# Designing a nanobody against a Bacteroidota protein

The target is a carboxypeptidase-like regulatory domain-containing protein from Bacteroidota.

Target sequence: MSTFFSLYKFALYFAMLFNAGAATEASGLITDGKSKEPLSNVYVYTVKAEEETLSNDKGNFKLLSWQALPVTIVFEKNGYKSKRISLKQDEKNIRVLLEPN

Starting nanobody (VHH): QVQLVESGGGLVQAGGSLRLACIASGRTVGLLRMAWFRQAPGKEREFVAAISLYRDRTYYGESVKGRFTISRDNAKNTVYLQMNRLKPEDTAVYFCAAAGPTYGRLSDEEWYDFWGQGTQVTVSS

The site centres on the target's Val47–Glu51 loop and the following strand, Glu52–Leu54. Its run of glutamates is flanked by Tyr43, Tyr45, Leu64 and Trp66. Numbering is sequential along each chain.

All structures and binding outcomes here come from computational prediction rather than measurement. Each step modifies the parent, meaning the best design so far.

## 1. Y54R

In CDR2, binder Tyr54 rests against target Tyr43 and Glu76, hydrogen-bonding to the latter. The binder with Y54R should bind about as avidly as the parent, which is kept. Arg54 retains only the Tyr43 contact, while binder Arg57 and Tyr59 gain bonds to the backbone of target Ala49, perhaps compensating.

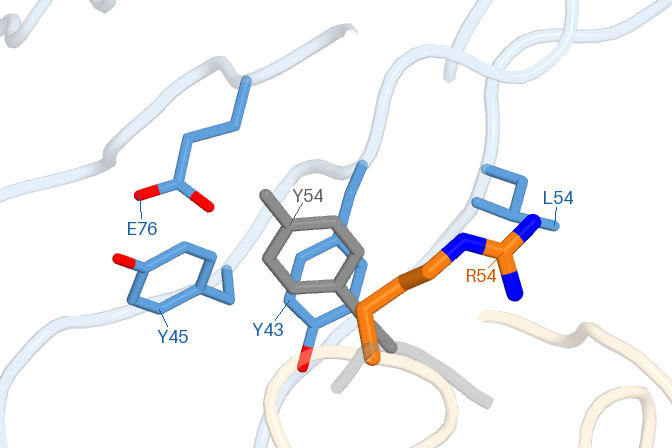
Y54R, with the old side chain gray, the new one orange, and target Tyr43, Tyr45, Leu54 and Glu76 blue. Only one of the repeated predictions is pictured each time, with dashes for its possible hydrogen bonds; only those that persist from model to model count as bonds in the text.

## 2. R105Y and S107N

In CDR3, Arg105 lies against target Glu50, Glu51 and Trp66, and binder Ser107 hydrogen-bonds to Glu50. Bearing both substitutions, the binder is predicted to bind less strongly, so the parent stays. No reliable pose emerges, and lost charge attraction is only a possible explanation.

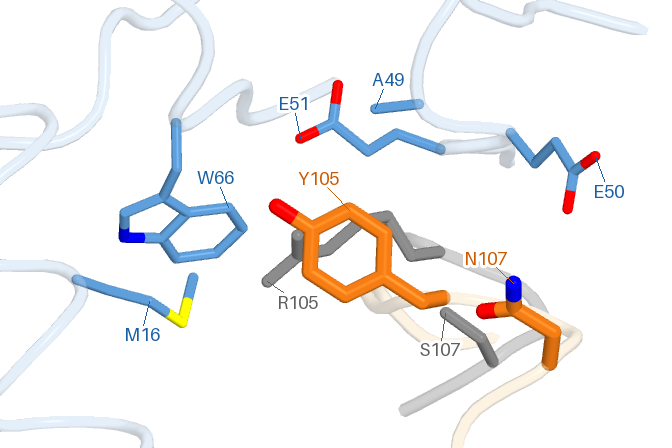
R105Y and S107N, with target Glu50, Glu51 and Trp66.

## 3. G30S, S52A and Y54S

Gly30 in CDR1 has no steady contact, Ser52 in CDR2 grazes target Tyr43 and Glu52, and Tyr54 engages target Tyr43 and Glu76. The variant is predicted to be roughly affinity-preserving and is set aside. All three new residues touch only lightly, but binder Leu53 settles against target Tyr43 and Glu52, possibly offsetting the missing ring.

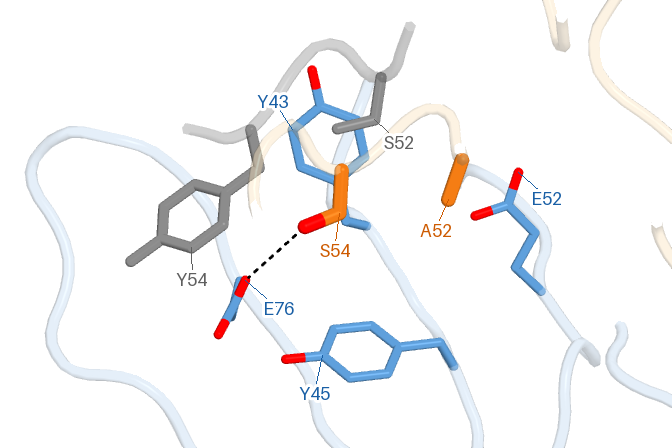
Y54S and S52A, with target Tyr43, Tyr45, Glu52 and Glu76.

## 4. S52A and Y54L

Again, Ser52 starts with only glancing contacts and Tyr54 with its bond to target Glu76. There is reason to expect that this pair makes binding neither stronger nor weaker, and the parent stands. The new leucine meets target Leu54, and binder Arg55 reaches target Tyr43, so fresh packing may replace the bond.

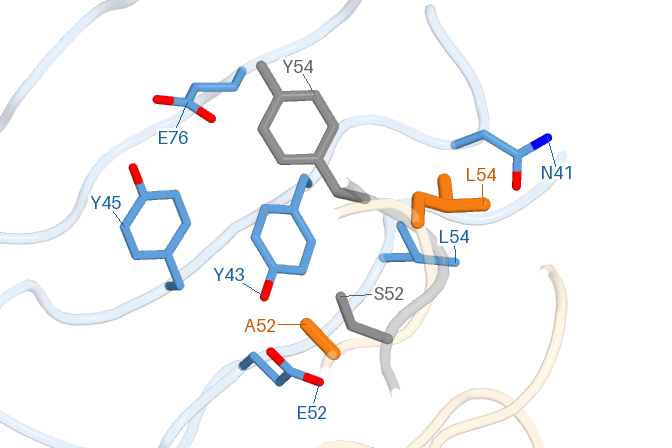
Y54L and S52A, with target Tyr43, Glu52, Leu54 and Glu76.

## 5. Y59H

Tyr59 in CDR2 leans on target Glu50. The binder with Y59H should bind about as avidly as the parent and is not carried forward. Histidine keeps that contact, suggesting that a smaller ring suffices here.

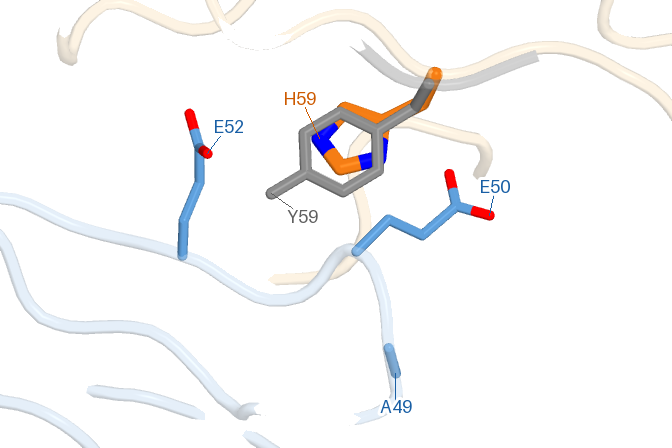
Y59H, with target Ala49, Glu50 and Glu52.

## 6. Y59F

This substitution removes the hydroxyl from the same tyrosine beside target Glu50. Bearing Y59F, the binder is predicted to bind with essentially unchanged strength, so the parent remains. Phenylalanine contacts target Ala49 and Glu50, and the hydroxyl appears dispensable in this pose.

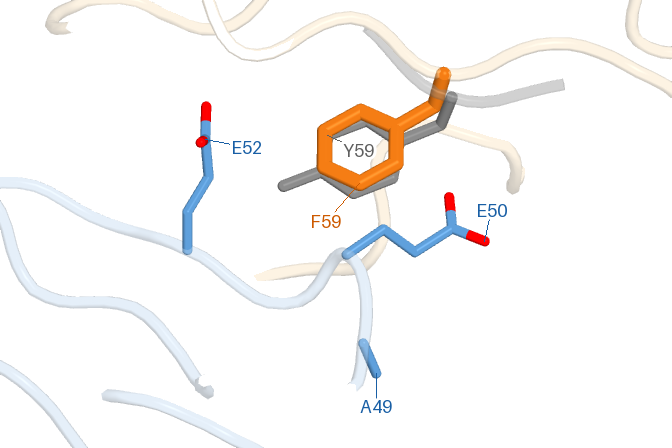
Y59F, with target Ala49, Glu50 and Glu52.

## 7. Y54R and R55I

Binder Tyr54 contacts target Tyr43 and Glu76, while its neighbour Arg55 only brushes Glu76. The variant is predicted to be affinity-enhancing and becomes the parent.

The pose shifts: Arg54 lies on target Tyr43, Ile55 on target Tyr43 and Tyr45, and Leu32 in CDR1 joins the interface. Since Y54R alone is neutral, the gain probably involves Ile55, alone or with Arg54. Its branched hydrocarbon side chain suits aromatic surfaces.

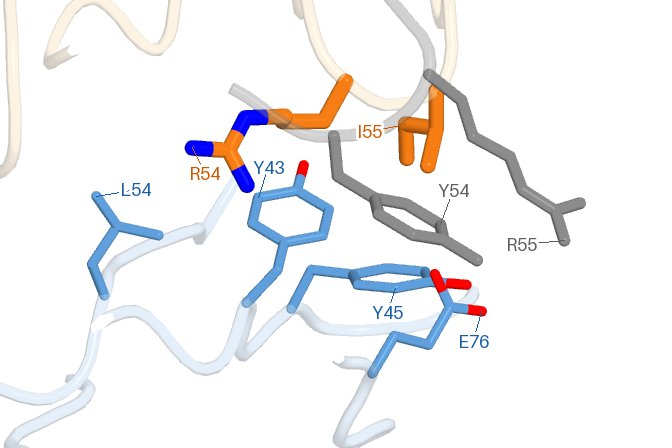
Y54R and R55I, with target Tyr43, Tyr45, Leu54 and Glu76.

## 8. R33N

Arg33 in CDR1 forms a salt bridge with target Glu52. There is reason to expect that R33N makes binding stronger, and it is carried forward.

Asn33 hardly reaches Glu52, and binder Leu32 loses its packing. However, binder Arg57 regains target Tyr45, and Thr102 bonds to the backbone of target Glu52. These adjustments may outweigh the lost bridge.

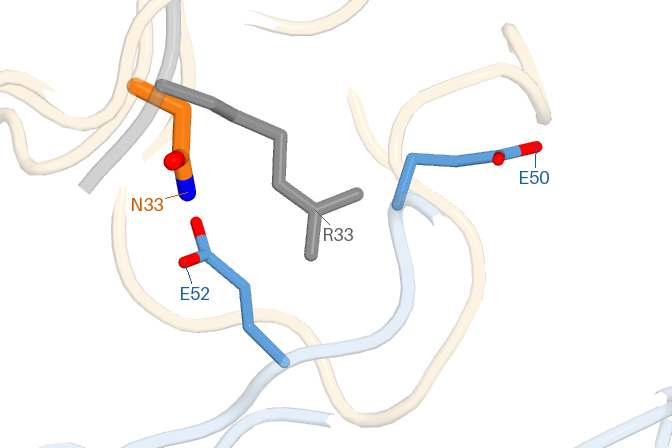
R33N, with target Glu50 and Glu52.

## 9. N33R, R57L and S107T

Asn33 skims target Glu52, Arg57 contacts target Tyr45 and bonds to the Val47 backbone, and Ser107 bonds to target Glu50. The binder with these substitutions should bind far less avidly than the parent, which is kept.

The salt bridge returns, but Leu57 merely rests on target Ala49, Thr107 has no steady partner, and CDR3 loses backbone bonds. Leucine's inability to donate side-chain hydrogen bonds may contribute, though no substitution is isolated.

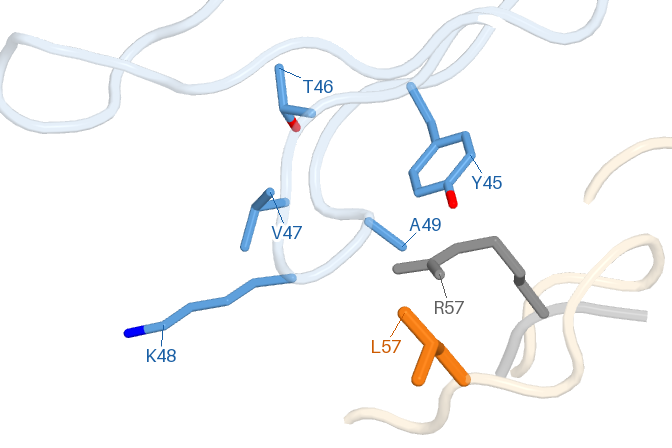
R57L, with target Tyr45, Val47, Lys48 and Ala49.

## 10. N33R, Y103A and S107T

Asn33 and Ser107 start as before. Tyr103 in CDR3 touches target Lys9, Phe10, Tyr13 and Lys62, and shares a backbone bond with target Leu64. Bearing the three substitutions, the binder is predicted to bind far more strongly and becomes the parent.

In a shifted pose, Ala103 pairs backbone to backbone with target Glu52. Arg33 salt-bridges that glutamate and bonds to the backbone of target Glu50. Binder Leu32 packs again, while Thr107 makes no steady contact. Step 9 shares N33R and S107T, so the difference points to Ala103, the retained Arg57, or both. A small side chain plausibly lets CDR3 settle along the strand.

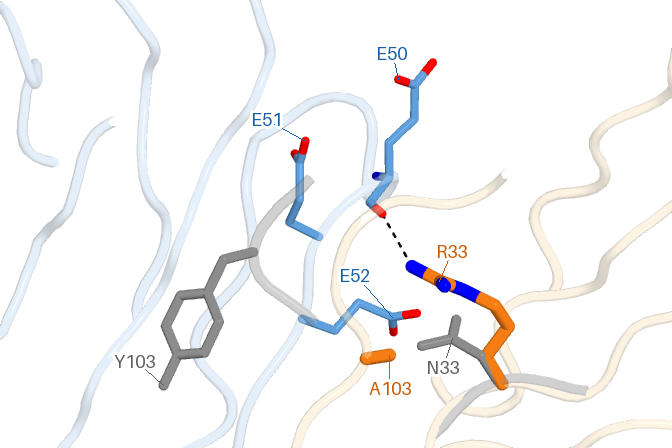
Y103A and N33R, with target Glu50, Glu51 and Glu52 and the old binder overlaid on the new pose.

## 11. L32A, Y59H and T102Q

Leu32 nestles among target Tyr43, Glu52, Thr53 and Leu54. Binder Tyr59 now bonds to the backbone of target Lys48 and Ala49, and Thr102 to target Thr53. The variant is predicted to be sharply affinity-lowering and is dropped.

The pose moves, with Ala32 covering less of the target, His59 lacking the loop bonds and Gln102 only grazing the strand. Any of these losses could matter, since the neutral Y59H result belongs to an earlier parent.

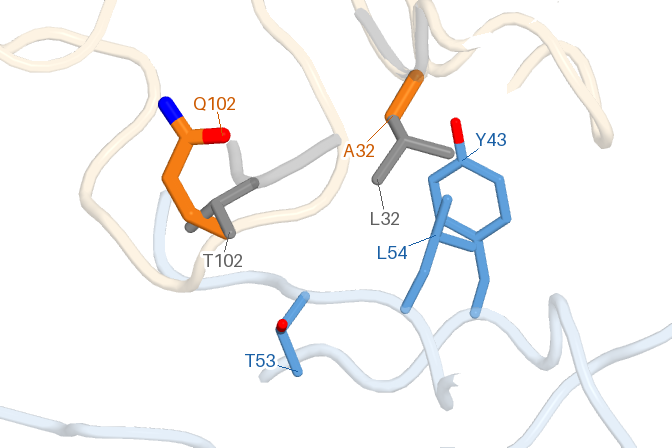
L32A and T102Q, with target Tyr43, Thr53 and Leu54 and the old binder overlaid.

## 12. I55V

Binder Ile55 now sits against target Tyr45 and Ala49. There is reason to expect that I55V makes binding much weaker, so isoleucine stays. Valine only brushes target Tyr43 and Glu76, and binder Leu32 loses packing as the pose changes. Isoleucine's extra carbon may provide the reach that steadies the arrangement.

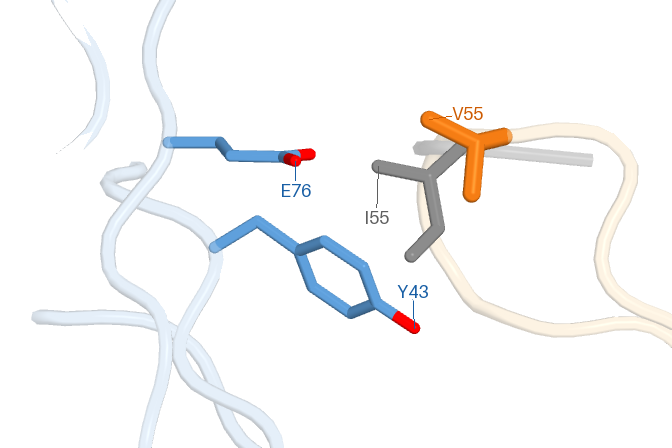
I55V, with target Tyr43 and Glu76 and the old binder overlaid.

## 13. I55R

The same isoleucine, against target Tyr45 and Ala49, reverts to arginine. The binder with I55R should bind far less avidly than the parent, which stands. Arg55 hydrogen-bonds to target Tyr45 and salt-bridges Glu76, but the pose shifts and binder Leu32 again loses packing. The new polar contacts apparently cannot repay that loss.

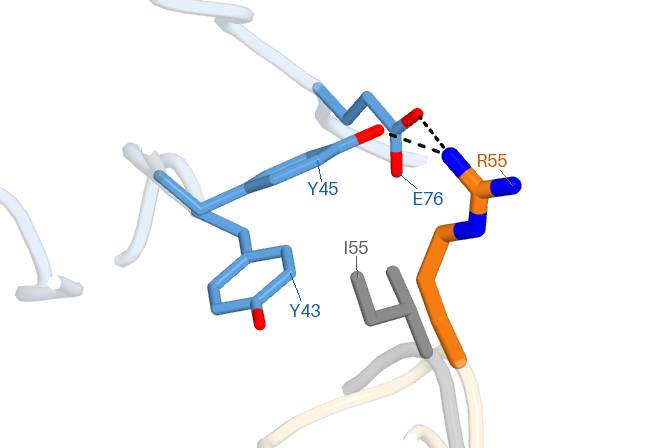
I55R, with target Tyr43, Tyr45 and Glu76 and the old binder overlaid.

## 14. W111T

Trp111 in CDR3 covers target Leu64 and Trp66. Bearing W111T, the binder is predicted to bind much less strongly and is discarded. Threonine finds no steady contact, and binder Pro101 loses its backbone bonds to target Thr53 and Leu54. The large indole probably anchors CDR3 on this hydrophobic patch.

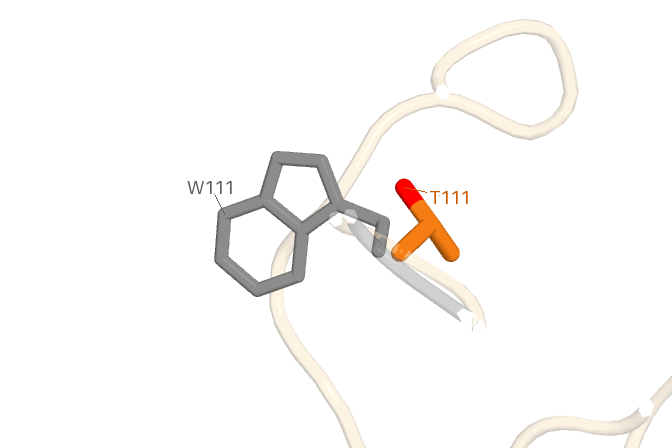
W111T, with the old binder overlaid and no target residue near enough to draw.

## 15. R54V

Binder Arg54 lies against target Tyr43. Variant R54V is predicted to be strongly affinity-lowering, so arginine is kept. Valine still meets Tyr43, so that contact does not explain the result. The cost may be indirect, as binder Arg33, Ile55 and Arg57 each lose a contact with the target loop.

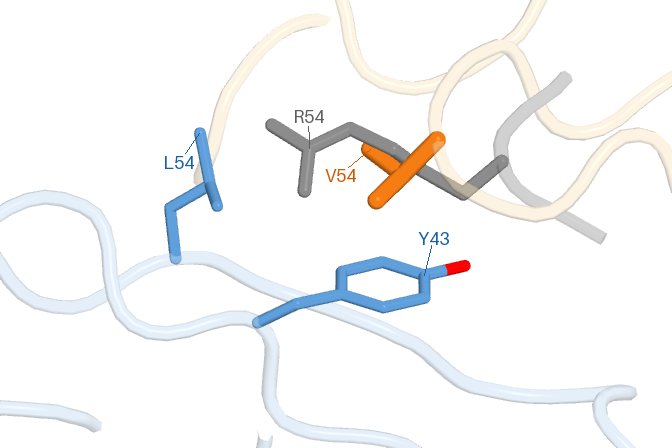
R54V, with target Tyr43 and Leu54.

## 16. R57Q, T102E and A103R

Arg57 bonds to the backbone of target Val47 and Lys48, Thr102 to target Thr53, and Ala103 to the backbone of target Glu52. There is reason to expect that these substitutions make binding far weaker, and the parent remains.

Gln57 disengages, Glu102 scarcely touches target Glu52, and Arg103 meets target Lys62 instead. Lost hydrogen bonds and repulsion between glutamates are both plausible causes.

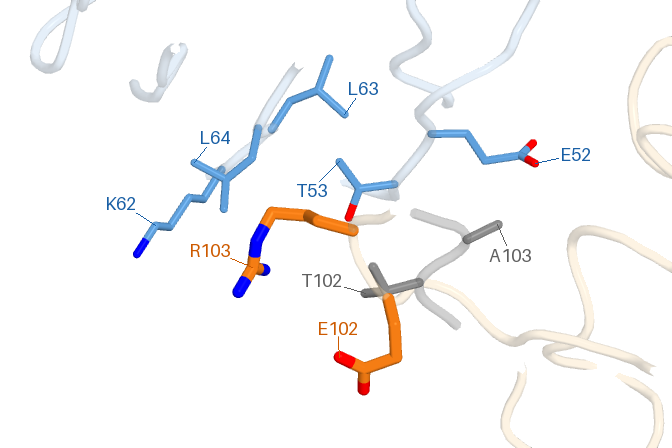
A103R and T102E, with target Glu52, Thr53 and Lys62 and the old binder overlaid.

## 17. S52A, R54I and A103Y

Ser52 now hydrogen-bonds to target Tyr43 and Glu52, the respective partners of binder Arg54 and Ala103. The binder with these substitutions should bind far less avidly than the parent and is not adopted.

The pose shifts, Ala52 lacks serine's bonds, Ile54 moves to target Leu54, and Tyr103 lies on target Lys62 and Leu64. The lost bonds may matter, but the three effects cannot be separated.

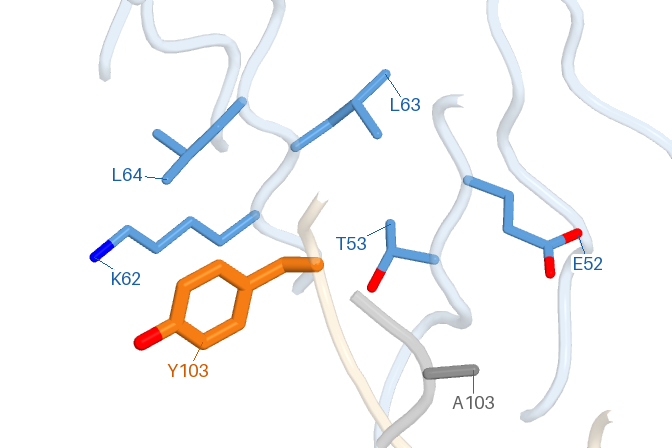
A103Y, with target Glu52, Lys62 and Leu64 and the old binder overlaid.

## What this target wants from a binder

The best design comes from step 10 and differs from the start by Y54R, R55I, Y103A and S107T. Its interface is confidently modelled, and its predicted binding is far stronger than the starting nanobody's.

Final sequence: QVQLVESGGGLVQAGGSLRLACIASGRTVGLLRMAWFRQAPGKEREFVAAISLRIDRTYYGESVKGRFTISRDNAKNTVYLQMNRLKPEDTAVYFCAAAGPTAGRLTDEEWYDFWGQGTQVTVSS

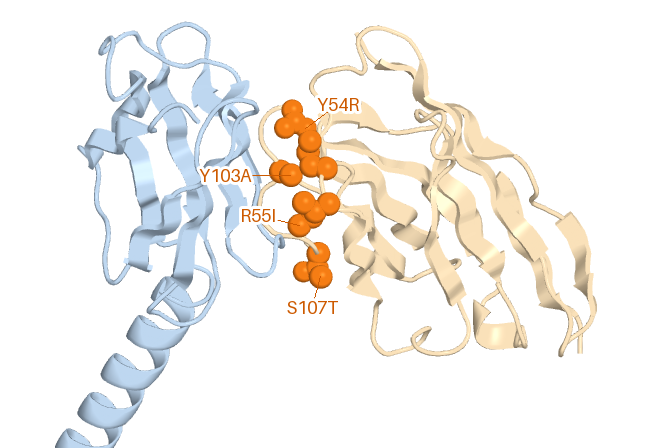
The final complex, with the target pale blue, the binder pale orange and side chains that differ from the start as orange spheres.

The predictions favor hydrophobic side chains around the acidic stretch: binder Leu32 against target Tyr43 and the Glu52–Leu54 strand, Ile55 against target Tyr45 and Ala49, and Trp111 over target Leu64 and Trp66.

They also favor a polar network, with binder Arg33 and Ser52 engaging target Glu52, and binder Arg57 and Tyr59 bonding to the target loop's backbone. In CDR3, Pro101, Thr102 and a small Ala103 hydrogen-bond along the strand. Much of this evidence comes from combined substitutions, and asparagine is preferred at binder position 33 in an earlier parent.

In the final pose, the predictions most clearly disfavor shortening or charging binder Ile55, replacing Trp111 with threonine, and putting valine at binder position 54, despite that position's early tolerance. More tentatively, they disfavor bulk at 103 and the loss of Arg57.